An exposed tryptophan among acidic side chains poses a mixed chemical problem: a binder has to cover nonpolar surface while accommodating charged groups that would otherwise be solvated. This site, on an archaeal CBS domain-containing protein, combined such a patch with a turn bearing proline, glycine and arginines. The binder was a nanobody (VHH).

Target sequence: MRMDMFFSLLKKVRIREAMKSGVITVGLESTVHEVLKSLTENHVSGLVVVDEFGETWGVISSIDVIAALKDKSVEEINGLTAEDIMTPQAIEIGPEKTLEDAARVMAEKGIHRLVIGHPHEGRRVPVGIITATDIIRELKKEMS

Starting nanobody: EVQLVESGGGLVQAGGSLRLSCVASGIDFEKRAMAWYRQPPGNERDWVATIRGSRAIYADSVKGRFTVSRDNAKNTLYLQMNSLEPEDTATYYCWDNYNQIWGQGTLVTVSS

Here is the predicted structure of the unmutated complex.
């Protein structure tokens, strides 16, 4: 499939139609233990890190946790927070944008997931997550 | 009309310091999450630092050398850059997270 044809198939689908609604969050000051508990108890591979006002500061994936901890002692790990191990998300995308928009950001930045932010009362708050897998699933639907 | 204008860039020797400014207009600046990014020549824009309220976070490459701050009375975001290195050479941009907009950028050149 040509790249321009691939993106044209995704122009018709809004992110809010394909994204997973809701996000599992942790605070910037959350401990690594709390991060692990949240990942495992909620059966998710990624969390959104928020401040006390609910605004997104970054994301933590299960793989990111493993990478951050692999060379550290228990004592060092006990001193870390979500802020220390998260990947800061630089650019958010809105739920009103298209899957083509999301796919372009993912491809250009070499990333596999985006936090979907929504403006609310002076802040951008997380409302969902979209992954490369979600886009591929929607492309399969559009090709049927 | 929302507008972001960066200034303070220039040529500086390695080990030197610069302070960049970003004046924001047309926004409710006081509670906005604001950020600095930079684009080295021939490269992608990289995140540098984010500030919201009094809390700031930094890219690992600039921690301890750069400080982001804000003056809400002047609607101005600052980036204090110390111990500059040649790899800090880039066009620096401010970012308004709420409106998802960039400034026009200011060039910083660090000579060895």
């Amino acid at each position: 499939m040509r790249m321009d044809m691939f993106f044209s198939l995704l122009k018709k689908v809004r992110i809010r139609e394909a994204m997973k609604s809701g996000v599992i969050t942790v605070g910037l000051e959350s401990t690594v233990h709390e991060v692990l508990k949240s990942l495992t108890e909620n059966h998710v591979s990624g969390l959104v890190v928020v401040d006390e006002f609910g605004e997104t500061w970054g994301v933590i994936s299960s793989i990111d946790v493993i990478a951050a901890l692999k060379d550290k002692s228990v004592e060092e790990i006990n001193g870390l927070t979500a802020e220390d191990i998260m990947t800061p998300q630089a650019i958010e995308i809105g739920p009103e944008k298209t899957l083509e928009d999301a796919a372009r950001v993912m491809a250009e930045k070499g990333i596999h997931r985006l936090v979907i932010g929504h403006p609310h009362e002076g802040r951008r708050v997380p409302v969902g997550i979209i992954t490369a897998t979600d886009i591929i699933r929607e492309l399969k639907k559009e090709m049927s | 009309e929302v507008q972001l204008v960066e200034s303070g860039g220039g040529l500086v020797q390695a080990g030197g310091s610069l302070r960049l400014s970003c004046v924001a207009s047309g926004i409710d600046f006081e509670k906005r999450a604001m950020a600095w990014y930079r684009q080295p020549p021939g490269n992608e824009r990289d995140w540098v630092a984010t500030i919201r309220g009094s809390r700031a976070i930094y890219a690992d490459s600039v921690k301890g050398r750069f400080t982001v701050s804000r003056d809400n009375a002047k609607n101005t975001l600052y980036l204090q850059m110390n111990s500059l290195e040649p790899e800090d050479t880039a066009t620096y941009y401010c970012w308004d997270n709420y409106n998802q907009i960039w400034g026009q950028g200011t060039l910083v050149t660090v000579s060895s």

Residues are numbered sequentially along each chain, without an antibody numbering scheme. Every structure and binding outcome described here was computed, not measured.

In the starting model, the nanobody's CDR2 lay against target W57 and the acidic D51, E55 and E83. CDR3 reached target E55 and the turn from P119 to R124, while the framework met target P88 and A90. Each mutant was compared with the template, meaning the best design up to that point.

## Mutant 1: Y98V

Y98V, in CDR3, was predicted to be strongly deleterious. The tyrosine had rested against target P119, G122 and R123, whereas the mutant could not be placed reliably on the target. A short, β-branched side chain may have fitted this turn poorly.

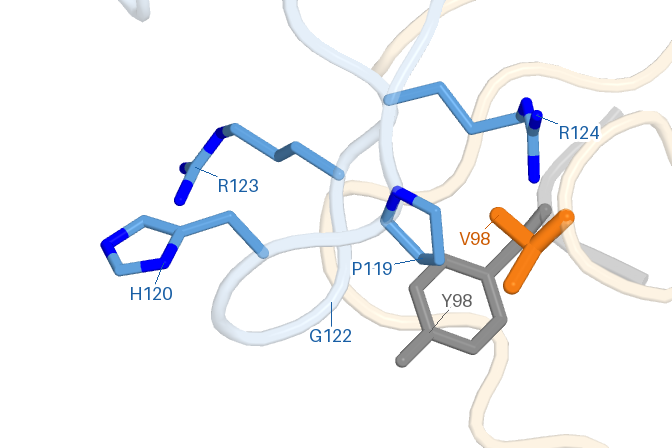
Y98V overlaid on the template's pose, with the old side chain in gray, the new one in orange, and target P119, H120, G122, R123 and R124 in blue. Only one of the repeated predictions is pictured each time, with dashes for its possible hydrogen bonds; the description keeps to bonds found in a majority of the models.

## Mutant 2: R52Q

The CDR2 mutation R52Q was expected to reduce affinity. The arginine had formed salt bridges with target D51 and E55 and lain against W57; with glutamine, no dependable binding mode emerged. Glutamine can donate hydrogen bonds, but probably lacked the charge and reach that suited these carboxylates.

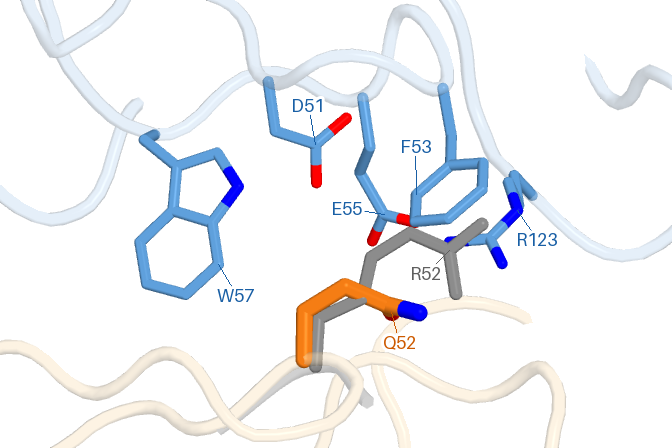
R52Q with target D51, F53, E55, W57 and R123.

## Mutant 3: N97S

With N97S in CDR3, the nanobody was expected to be a much weaker binder. The asparagine had been hydrogen-bonded to target E55, and the mutant's position on the target was uncertain. Serine is also polar, but may have been too short to keep that bond.

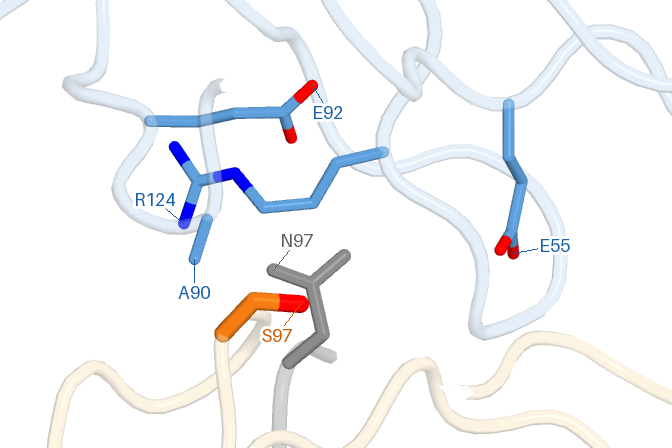
N97S beside target E55, A90, E92 and R124.

## Mutant 4: T50L

T50L, in CDR2, was predicted to be very harmful. The threonine had sat against target W57, and no convincing complex was obtained with leucine. Although leucine often pairs well with aromatic rings, there may have been no room here for its extra bulk.

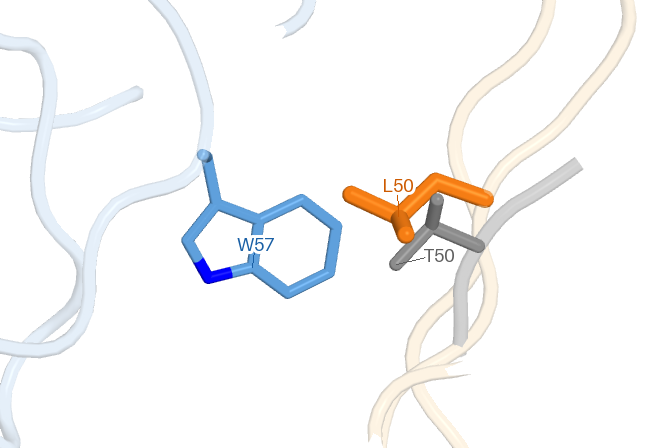
T50L next to target W57.

## Mutant 5: Y98D

The CDR3 mutation Y98D was expected to reduce affinity sharply. The tyrosine's contacts with target P119, G122 and R123 gave way to a poorly defined complex. Despite the nearby target arginines, a short carboxylate would plausibly cost much to desolvate and offer little packing in return.

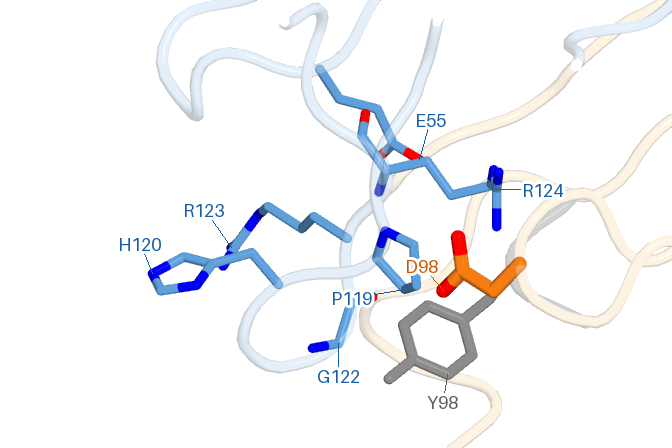
Y98D overlaid on the template's pose, near target E55, P119, G122, R123 and R124.

## Mutant 6: K31S

K31S, in CDR1, was predicted to be beneficial, and this mutant became the template. The lysine had made no persistent contact with the target, and the serine only grazed target G122. So marginal a contact did not explain the gain.

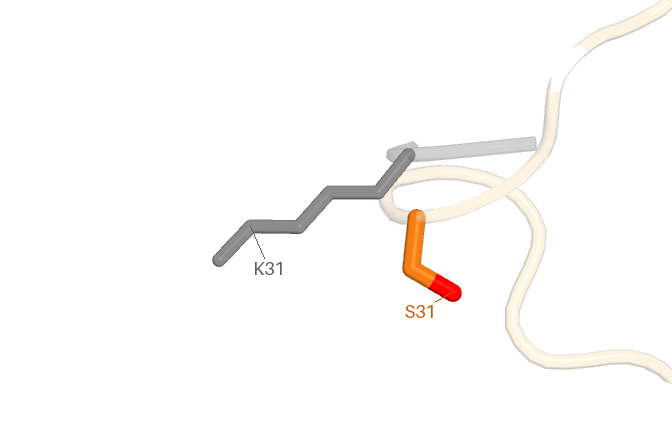
K31S, with no target residue close enough to be drawn.

## Mutant 7: A33G

On the K31S template, the CDR1 mutation A33G was predicted to be highly deleterious. Alanine had only brushed target E55, but with glycine that contact lapsed and the nanobody shifted. Binder Y37, W47 and T50 all lost their hold on target Q89.

New hydrogen bonds did not compensate: binder R52 and Q100 reached the backbone of target T56 and E92, respectively, and the backbone of binder N97 reached target R124. The more flexible glycine may have unsettled the way the nanobody was seated.

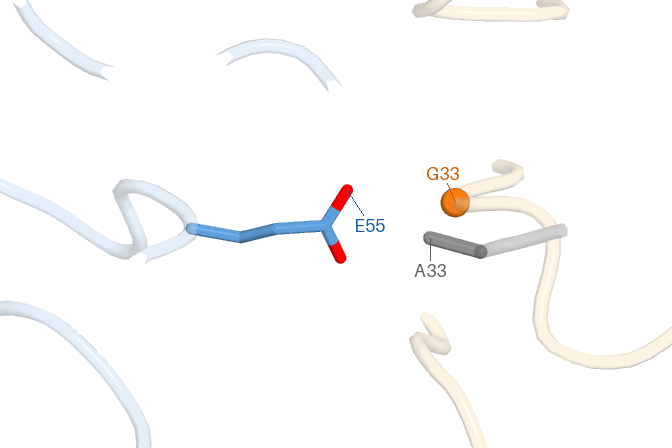
A33G beside target E55.

## Mutant 8: R55Y

R55Y, in CDR2, was expected to give a far weaker binder. The arginine had lain across target L28 and W57 and paired with E29 and E83. The tyrosine mutant had no reliable placement, so the cause was unclear, although its hydroxyl may have been hard to accommodate.

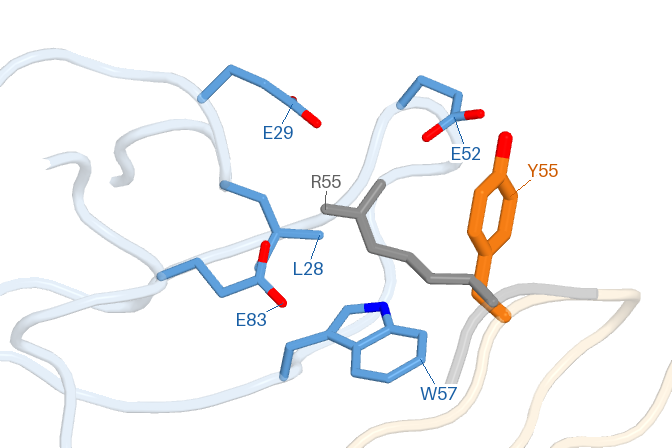
R55Y overlaid on the template's pose, among target L28, E29, E52, W57 and E83.

## Mutant 9: Y98V

Y98V, now in the K31S background, was again predicted to be very harmful. The template's tyrosine still met target P119, G122 and R123, and valine again left the binding mode unresolved. The change in CDR1 had evidently not made this CDR3 position more tolerant of valine.

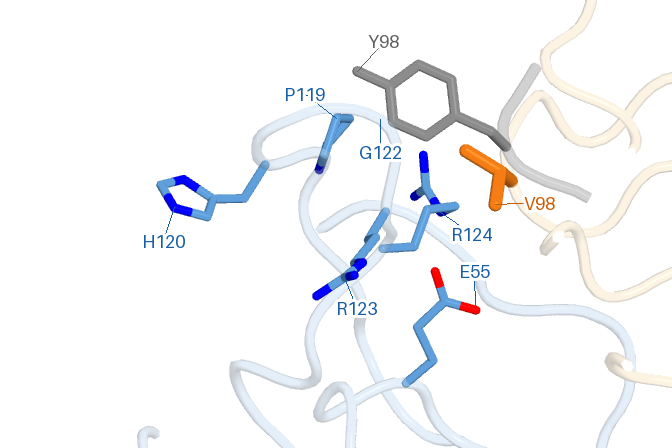
Y98V with target E55, P119, G122, R123 and R124.

## Mutant 10: T50S

A large reduction in affinity was expected from T50S in CDR2. In this template, threonine touched target W57 and hydrogen-bonded to Q89, while serine kept neither interaction. Binder Y37 and W47 also parted from target Q89, although the backbone of binder N97 gained a hydrogen bond to target R124. Since serine retains the hydroxyl, threonine's methyl group probably both supplied packing and helped orient that hydroxyl.

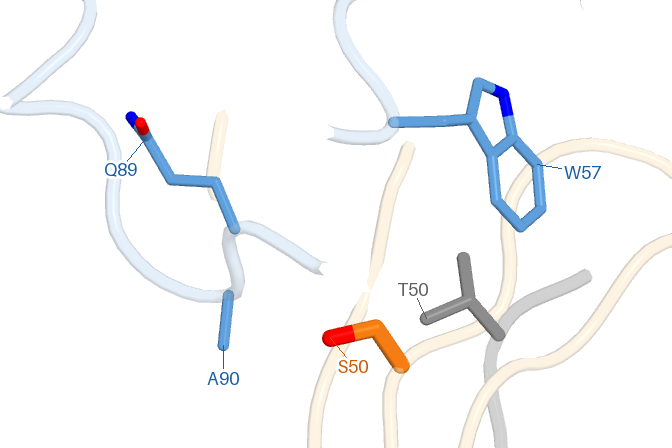
T50S near target W57, Q89 and A90.

## Mutant 11: Y98D

Repeated on the K31S template, Y98D was predicted to be strongly deleterious. Where the CDR3 tyrosine had covered target P119, G122 and R123, aspartate yielded no trustworthy arrangement. A charge opposite to that of the target's arginines again seemed a poor substitute for packing.

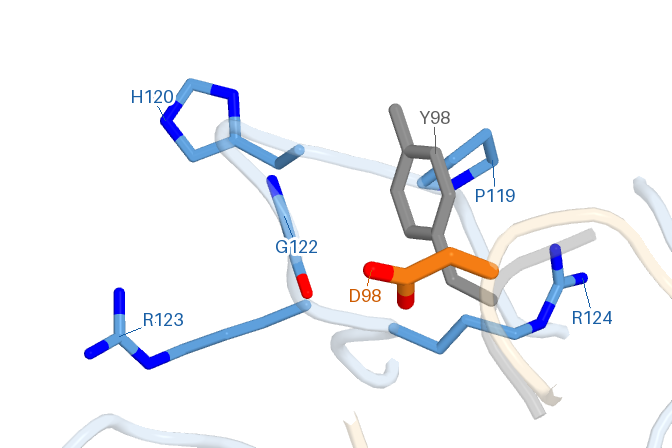
Y98D overlaid on the template's pose, beside target P119, H120, G122, R123 and R124.

## Mutant 12: R55L

The CDR2 mutant R55L was expected to be a much weaker binder. Arginine had combined contact with target L28 and W57 with salt bridges to E29 and E83, and the leucine mutant found no well-defined orientation. Leucine presumably gave up the charge without offering a shape that could make up for it.

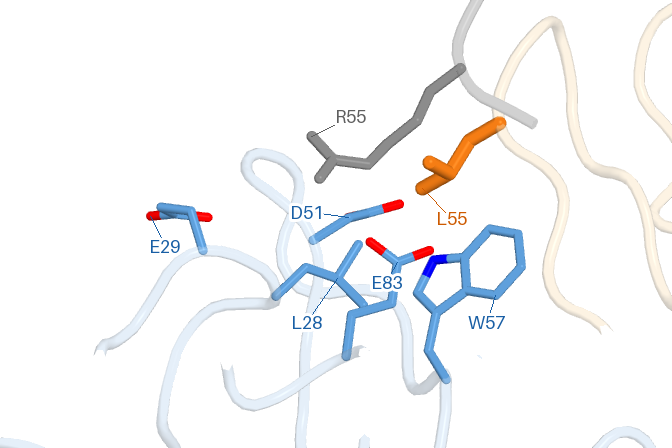
R55L among target L28, E29, D51, W57 and E83.

## Mutant 13: Q100R

Q100R, in CDR3, was predicted to be severely harmful. The glutamine had leaned on target R124, and the mutant complex could not be modelled with confidence. Repulsion between the introduced arginine and target R124 was a plausible cause.

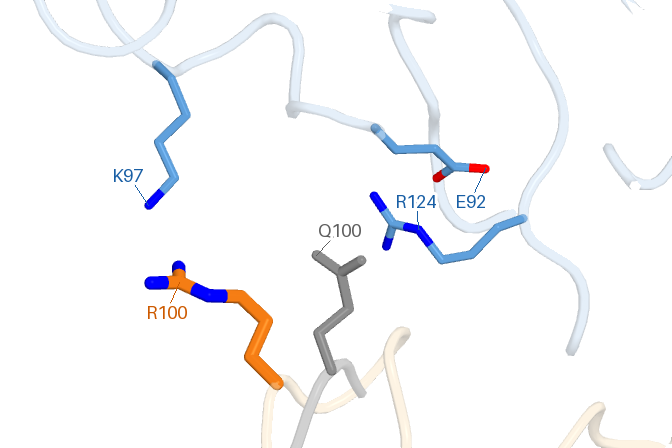
Q100R overlaid on the template's pose, with target E92, K97 and R124.

## Mutant 14: A33K

A33K, in CDR1, was expected to enhance affinity and was carried forward, making K31S+A33K the template. Whereas alanine had scarcely reached target E55, lysine hydrogen-bonded to the backbone of target T56 and lay against W57. The backbone of binder N97 also gained a hydrogen bond to target R124. Lysine probably suited this acidic, aromatic patch because its methylene chain can rest on a ring while its charged tip donates hydrogen bonds.

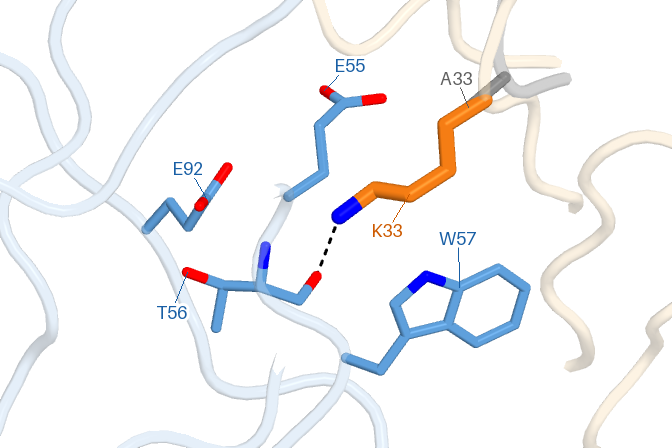
A33K with target E55, T56, W57 and E92.

## Mutant 15: R55G

Removing a CDR2 side chain through R55G was predicted to be highly deleterious. The arginine's contacts with target L28 and W57 and its salt bridge to E83 dwindled to a faint touch on W57. Elsewhere, binder K33 came away from target W57, binder N97 lost its backbone bond to target R124, and binder R45 approached the like-charged target K109. A large side chain at position 55 therefore appeared to steady the wider interface.

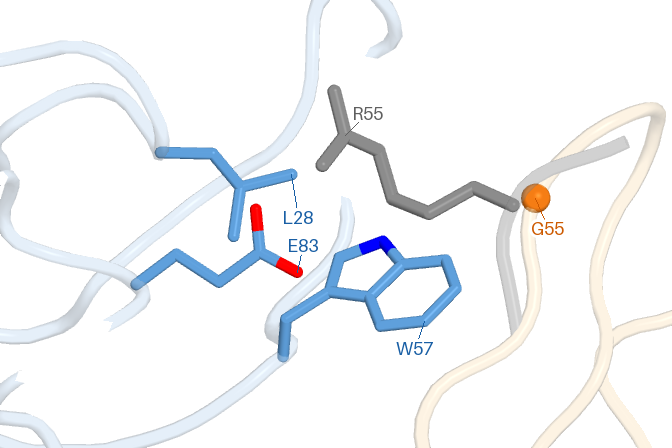
R55G near target L28, W57 and E83.

## Mutant 16: Y98P

Y98P, in CDR3, was predicted to be neutral, and the template kept its tyrosine. Proline stayed against target G122 and R123 but no longer met P119, and the backbone hydrogen bonds from binder positions 97 and 98 to target R124 were lost. An aromatic ring was thus apparently dispensable. Proline's rigidity may have held the loop in a way that valine and aspartate could not, though those were tried before A33K was present.

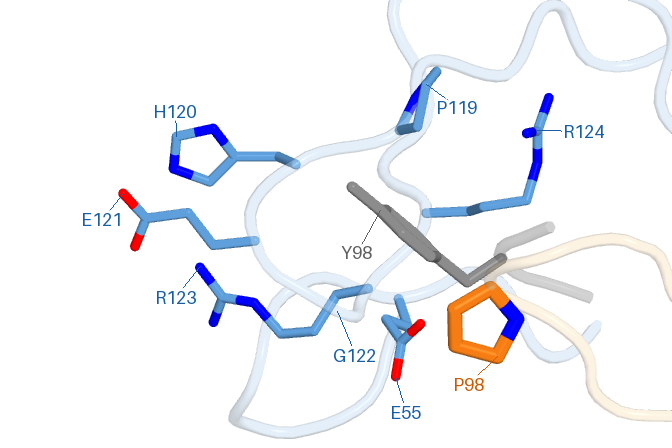
Y98P beside target E55 and the segment from P119 to R124.

## Mutant 17: Q100W

The CDR3 mutation Q100W was predicted to be helpful, and the template became K31S+A33K+Q100W. Glutamine had contacted only target R124, whereas tryptophan also spread over E92, I93, G94 and G117. Binder E44, in the framework, gained a salt bridge to target K109, while binder N97 lost its backbone bond to target R124. The target's glycines probably left a shallow surface that the broad, flat indole could cover.

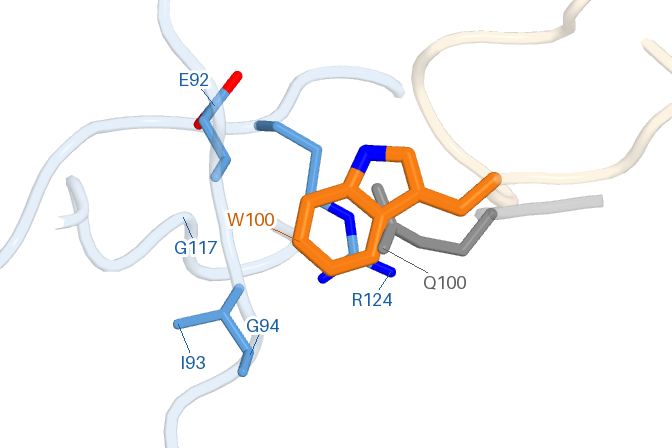
Q100W with target E92, I93, G94, G117 and R124.

## Mutant 18: R55F

R55F, in CDR2, was expected to leave affinity about the same and was not adopted. Phenylalanine preserved the contacts with target L28 and W57 and also rested on E83. The arginine's salt bridges to target E29, E52 and E83 disappeared, as did that between binder E44 and target K109.

Packing by a flat ring seemingly made up for the missing charge. The contrast with tyrosine could have reflected either the hydroxyl or the template, which had since acquired A33K and Q100W.

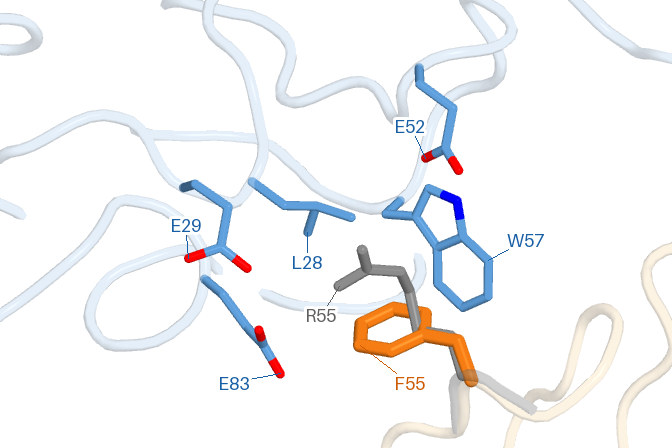
R55F among target L28, E29, E52, W57 and E83.

## The final design and the target's preferences

The best design was K31S+A33K+Q100W, which was expected to be a much stronger binder than the starting nanobody.

Final sequence: EVQLVESGGGLVQAGGSLRLSCVASGIDFESRKMAWYRQPPGNERDWVATIRGSRAIYADSVKGRFTVSRDNAKNTLYLQMNSLEPEDTATYYCWDNYNWIWGQGTLVTVSS

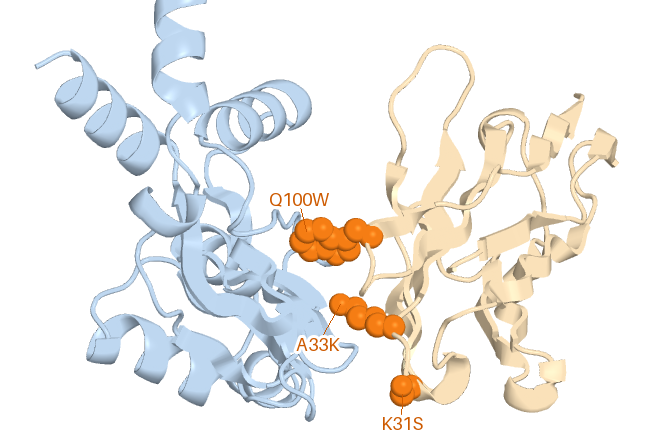
The whole final complex, with the target in pale blue, the binder in pale orange and the side chains of K31S+A33K+Q100W as orange spheres.

The predictions favored a binder that surrounded target W57 while answering the neighboring acids with long, positive side chains. Binder K33, T50, R52, R55 and I57 all met that tryptophan, with K33 also bonding to the backbone of target T56 and R52 pairing with target D51 and E55. Position 55 was served by arginine or, in the last template, phenylalanine. Position 50 preferred threonine to both a smaller and a larger residue, and joined binder Y37 and W47 in holding target Q89.

In CDR3, the models favored asparagine at 97, tyrosine or proline at 98 against target G122 and R123, and tryptophan at 100 over the surface around target G94 and G117. In CDR1, serine was preferred to lysine at 31, for no evident structural reason.

The predictions argued against glycine at binder positions 33 and 55, glutamine in place of the charged R52, a shortened side chain at 97, and arginine at 100 beside target R124. They also disfavored leucine or tyrosine at 55 and valine or aspartate at 98, at least in the earlier templates where these were tried.